The starting design was a nanobody whose CDR loops sat against the helices and adjoining loops of a winged helix-turn-helix domain-containing protein from Aminiphilus. All structures and binding outcomes here came from computational prediction, not measurement.

Target sequence: MEVSQVLSVETIGEAAGVVWSHLSENGRTTLTALHKAIPLPDRLVDTAVGWLAREKKIAFETEGRTTYLFLL

Starting nanobody, numbered sequentially along its chain: QVQLVESGGGLVQAGGSLRLSCAASGRTSSIKAVGWFRQAPGKEREIVGAIYWRLGYAYYADSVRGRVTISRDYAQNTVYLQMNSLKPEDTAVYYCAATTGFLYNLNTGDDKYDYWGQGTQVTVSS

The predicted pose of the binder on its target:
Amino acid sequence: MEVSQVLSVETIGEAAGVVWSHLSENGRTTLTALHKAIPLPDRLVDTAVGWLAREKKIAFETEGRTTYLFLL
Amino acid sequence: QVQLVESGGGLVQAGGSLRLSCAASGRTSSIKAVGWFRQAPGKEREIVGAIYWRLGYAYYADSVRGRVTISRDYAQNTVYLQMNSLKPEDTAVYYCAATTGFLYNLNTGDDKYDYWGQGTQVTVSS
């Protein structure tokens, strides 16, 4: 049950909605902050970020050693 | 558009267990998260825990961590709250609630939930 639900087109797409809601409410953030705030497996959160990036919904910027992401 | 009905409440001895059910009907495919809340006499309504409807991952409040489990039967449109090792301080009216908006933080207040059941009483005797 857990293995089939962790990564699939359906779970990644749903998790993208969750990540989008965080960005919509909190603005620019980091992957570390997403992992702490969202009660989903880190791997699923990261693939959801990739989904949003592929859809051109987010951008990334680097300041020093920190990479940020935010809604376009 | 979403209706919720709780069941399974009742009187139980301290140390006992109860399983509450929350049956959803209507536009259940629109549900994003389901939360369980409780309100004891003279206290504010507080979250017990919540679950992402489609994803199945759950959050539990500190006051109940280790004693409760939230699960869902997606085919039956039902969410369960399994409560073990019940204490008199768990006495409350228990509500299920649903939202159709995405939530990133399941540890959130009742203002994020759009649809509510009528509640079911749980009484834990000493």

In CDR1, K32 formed a salt bridge with target E14, as did R54 in CDR2. Also in CDR2, Y52, L55 and Y57 gathered around the target's P39–P41 loop and neighbouring helix. In CDR3, F102 lay across target E14, G17 and V18, and L106 touched target P39. Y104 hydrogen-bonded to target S21 through its backbone, and also to N26. This design was our initial reference.

We began with Y52→S/Y104→N/K112→R, and the predicted verdict was strongly destabilizing for binding. The candidate could not be placed reliably on the target. Y52 had covered target V18, P39 and L40, and Y104 had rested against H22, E25, A37 and I38. Trading both rings for small polar groups probably gave up too much contact surface.

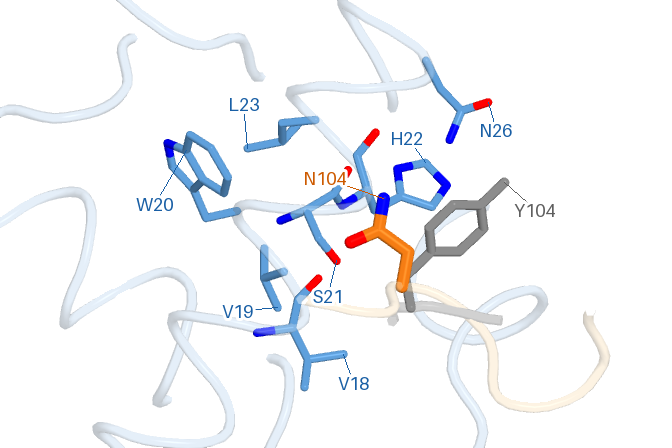
Y104→N overlaid on the reference pose near target S21, H22 and N26, with the old side chain gray, the new one orange and target residues blue. Dashes in these pictures mark polar contacts in a single prediction; a bond that most other predictions lack is treated as absent in the text.

The model suggested that R54→K/F102→H/Y104→M left affinity far lower than before. Again, no dependable pose emerged. Lysine kept the charge that had paired with target E14, but both CDR3 anchors changed character, one becoming polar and the other losing its ring. We could not separate these effects.

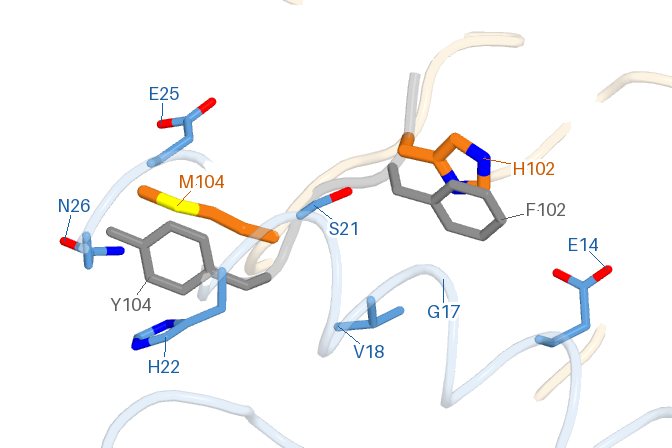
Y104→M and F102→H near target E14, V18, H22 and N26.

With L55→R/F102→I/Y104→P, the complex was expected to form much less readily, and its geometry was uncertain. L55 had nestled against target T11, E14 and L40, a partly greasy site that might resist a charge. Proline also lacks a backbone NH, which could have disrupted the hydrogen bond to target S21.

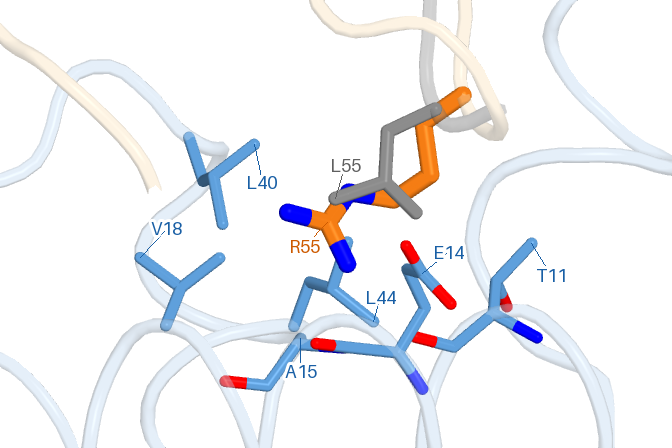
L55→R overlaid on the reference pose near target T11, E14 and L40.

For the binder in this complex, R54→V/F102→H was predicted to reduce affinity. Valine touched target E10 and E14 but could not form arginine's salt bridge. Histidine kept only target G17 from the patch that phenylalanine had covered. Either loss could have mattered.

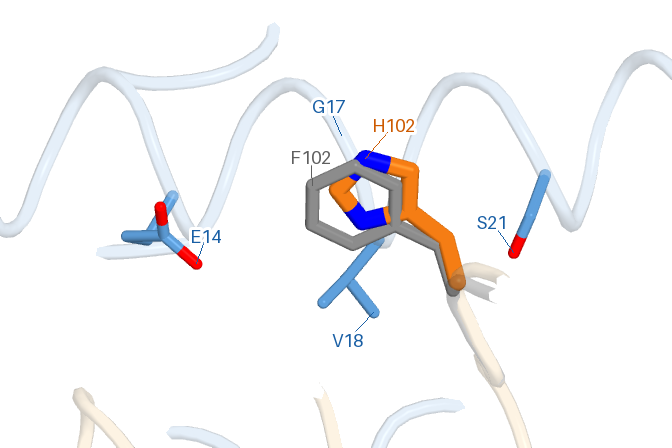
F102→H beside target E14, G17 and V18.

The mutations Y52→F/Y57→P/F102→I severely compromised predicted affinity. No trustworthy pose remained to inspect. Proline removed the ring that had lain on target L40 and P41 and may have distorted CDR2, while position 52 lost its hydroxyl and position 102 its flat face.

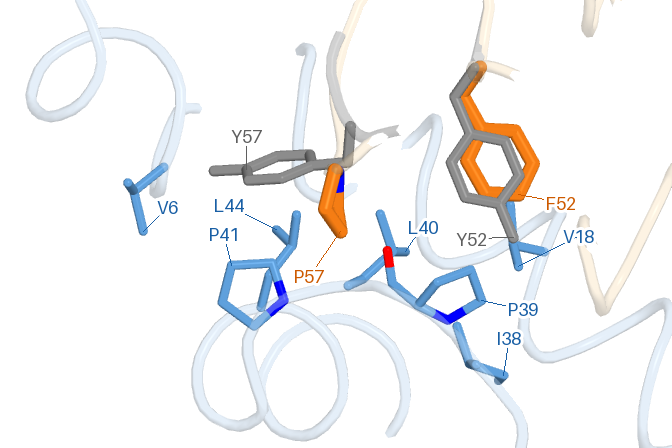
Y57→P and Y52→F overlaid on the reference pose near target V18, P39, L40 and P41.

Once Y104→W/K112→R was made, the modelled interaction was strengthened. Tryptophan kept the backbone hydrogen bond to target S21, packed against S21, H22, N26 and A37, and hydrogen-bonded to E25 in place of N26. In CDR3, K112 had only grazed target E25, whereas arginine formed a salt bridge with it. A broader ring and a new charge pair were both plausible contributors. We carried both forward as the reference.

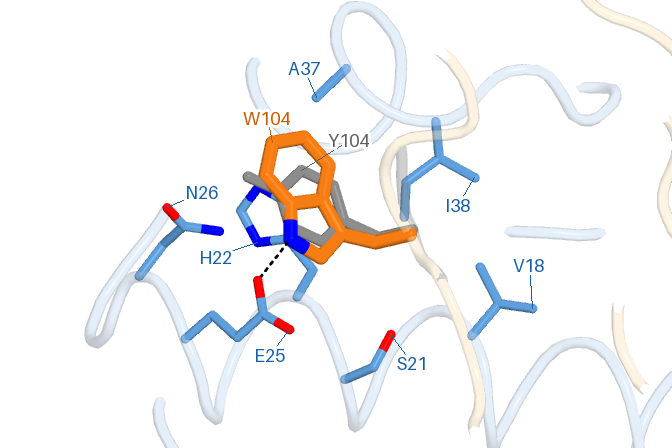
Y104→W among target S21, H22, E25, N26 and A37.

For F102→L/R112→D, the computed verdict was strongly destabilizing. Leucine touched target G13 and E14 but left G17 and V18. Aspartate, which shares the charge of target E25, made no lasting contact. The binder shifted, with K32 losing its salt bridge and Y52 leaving target P39 and L40.

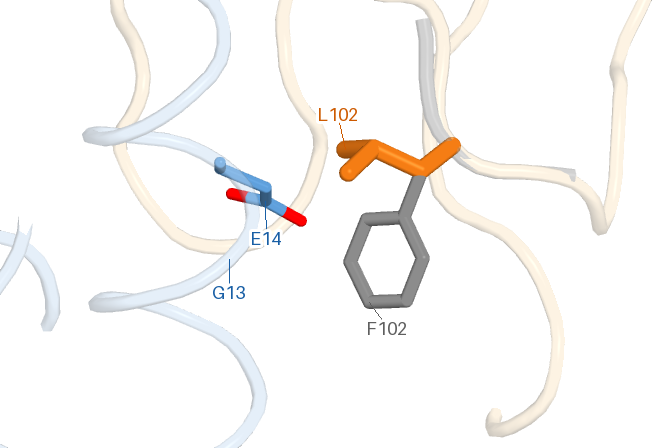
F102→L near target G13 and E14, with the old binder overlaid on the new pose.

The model put affinity after R54→H/L103→Q below that of the reference. Histidine packed against target E14, as arginine did in this reference, and CDR3 position 103 still only brushed V18 and S21. Losing a positive charge near an acidic patch may have hurt, but the contacts offered no clear explanation.

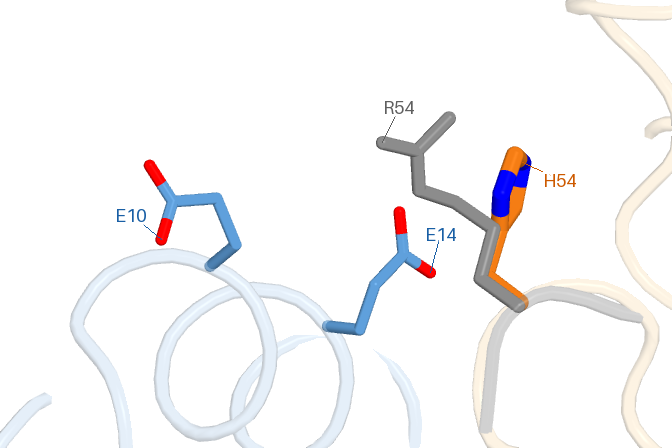
R54→H beside target E10 and E14.

When the binder underwent Y52→H/R54→K, the complex was predicted to form less readily. Lysine stayed against target E14. Histidine reached E14 and V18 but no longer P39 and L40, suggesting that the smaller ring could not span helix and loop. Binder L106 also lost target P39, and W104 lost its packing against N26.

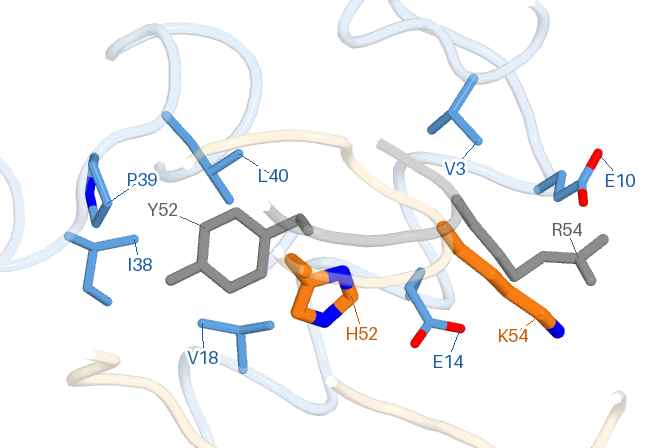
Y52→H and R54→K near target E14, V18, P39 and L40.

The candidate F102→R/L103→F/R112→E brought a large predicted drop in affinity. Arginine abandoned phenylalanine's patch for target W20, and the new ring at 103 scarcely reached S21. Glutamate lost the salt bridge to target E25, as like charges would lead us to expect. W104 also lost its backbone hydrogen bond.

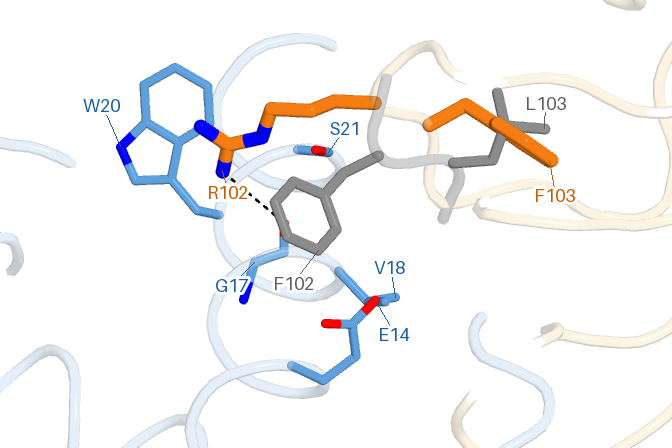
F102→R and L103→F near target G17, V18, W20 and S21.

The mutations K32→H/Y52→M/F102→H compromised computed affinity. H32 touched target E14 without a salt bridge, M52 left the target loop for E14, G17 and V18, and H102 moved to G13, hydrogen-bonding to its backbone. In the shifted pose, Y57 lost target L40 and P41, and W104 its bond to S21. The new contacts apparently did not compensate.

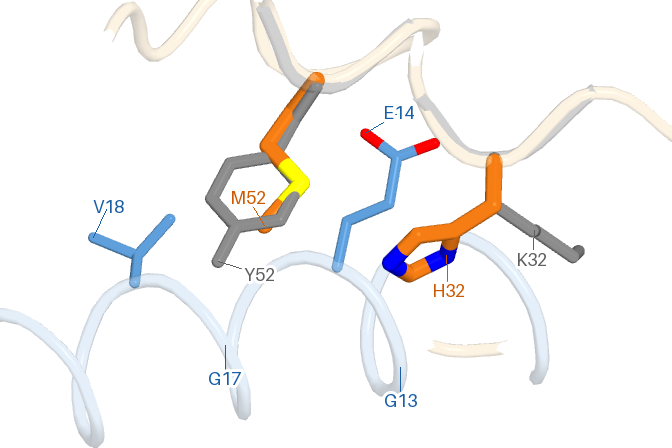
Y52→M and K32→H near target E14, G17 and V18, with the old binder overlaid on the new pose.

Once W104→Y/G109→P/R112→K was made, the predicted interaction was undermined. Tyrosine returned to hydrogen-bonding with target N26, and lysine again only skimmed E25. This supported the value of the tryptophan and arginine together, although proline at 109, with no steady target contact, could have altered CDR3.

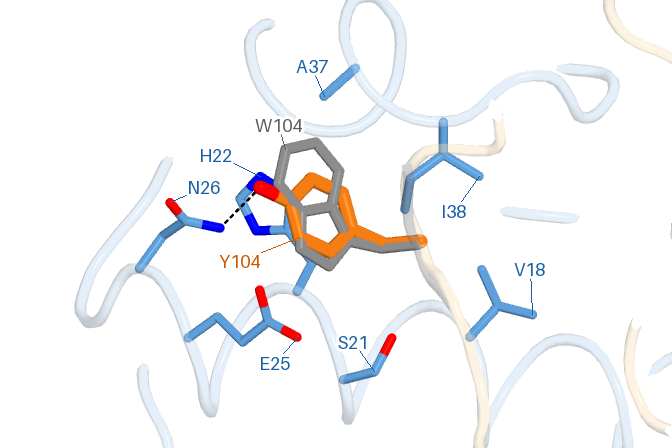
W104→Y among target S21, H22, E25 and N26.

For W53→Y/L55→M/F102→Y, the predicted verdict was stabilizing for binding. Flexible methionine kept target E14 and L40 while exchanging T11 for A15. Y102 covered the same patch as phenylalanine, and CDR2 position 53 still made no consistent contact. Binder Y57 gained a hydrogen bond to the backbone of target S4, and R54 now paired with E10. No single mutation could take the credit, and all three entered the reference.

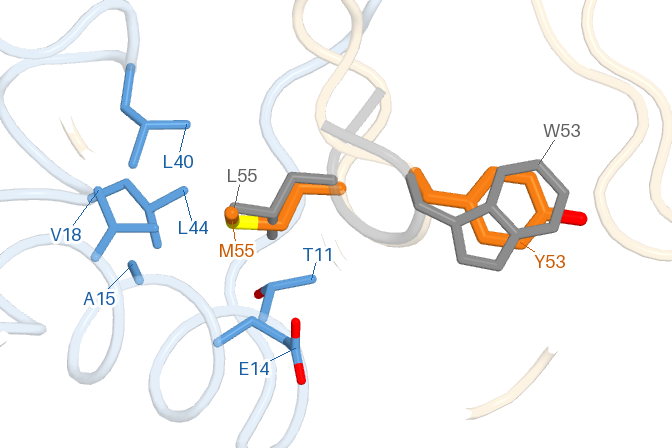
L55→M and W53→Y near target T11, E14, A15 and L40.

The model suggested that Y52→E/R54→K left affinity far lower, and it gave no reliable pose. Glutamate put a charge where a ring had covered hydrophobic target V18, P39 and L40, probably a poor match. Lysine may also have been less able to hold target E10.

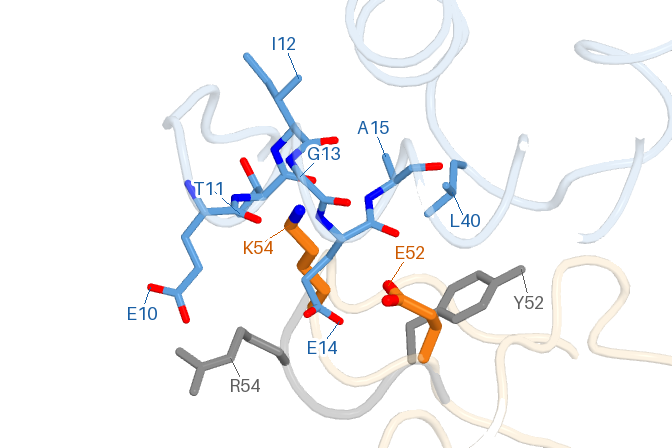
R54→K and Y52→E overlaid on the reference pose near target E10, E14 and L40.

With M55→F/L103→M/L106→S, the complex was expected to form much less readily. Phenylalanine kept methionine's partners and added target S4, T11 and L44, but in a different pose. M103 only grazed target G17, and serine lost leucine's contact with P39. Extra packing at one position thus did not ensure a better interface.

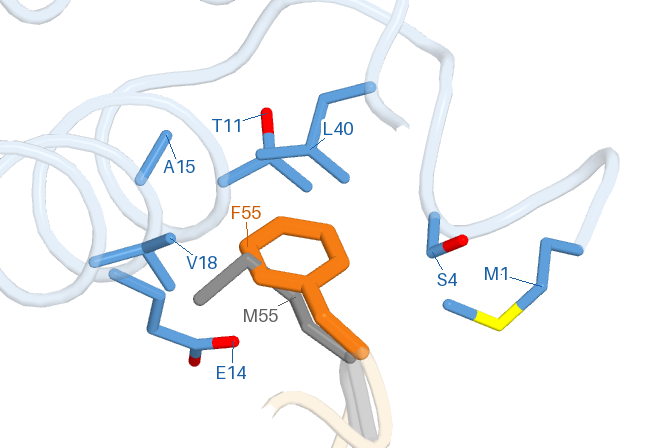
M55→F near target T11, A15 and L40, with the old binder overlaid on the new pose.

The candidate Y52→F/Y57→R/Y102→R sharply reduced predicted affinity, and its placement was uncertain. Y57 had lain against target V3, L40 and P41, and Y102 across E14, G17 and V18. Charged, flexible arginines probably suited these largely nonpolar surfaces poorly. The effect of F52 could not be isolated.

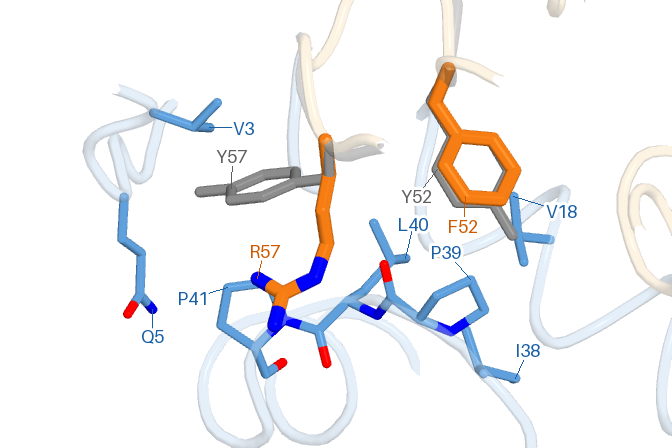
Y57→R and Y52→F overlaid on the reference pose near target V18, P39, L40 and P41.

The best design overall therefore carried W53→Y/L55→M/F102→Y/Y104→W/K112→R. It was predicted to bind better than the start, with moderate confidence in its interface.

Final sequence: QVQLVESGGGLVQAGGSLRLSCAASGRTSSIKAVGWFRQAPGKEREIVGAIYYRMGYAYYADSVRGRVTISRDYAQNTVYLQMNSLKPEDTAVYYCAATTGYLWNLNTGDDRYDYWGQGTQVTVSS

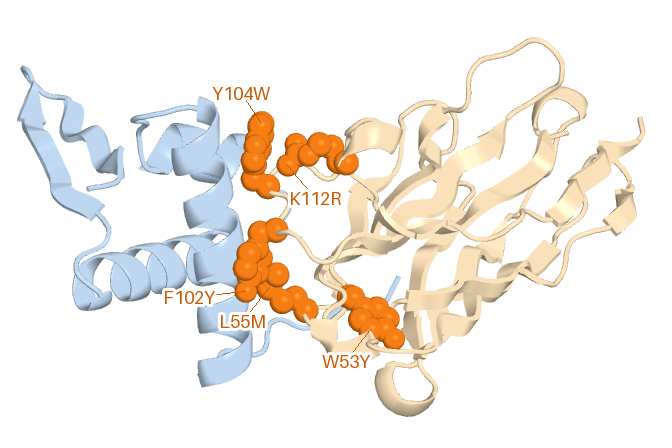
The whole final complex, with the target pale blue, the binder pale orange and the side chains that differ from the start as orange spheres.

So what did this target want? With mutations always grouped, the lessons were inferences. The predictions favored aromatic rings on the binder: tyrosine at 52 spanning target V18, P39 and L40, tyrosine at 57 on L40 and P41, tyrosine or phenylalanine at 102 over G17 and V18, and tryptophan at 104 beside S21 and H22. They favored methionine or leucine at 55 near target L40, and leucine at 106 on P39. Around these, they favored positive charges, with K32 facing target E14, R54 near E10 and E14, and R112 facing E25. They argued against shrinking or charging the aromatic anchors, placing proline at contact positions, and setting an acid opposite target E25.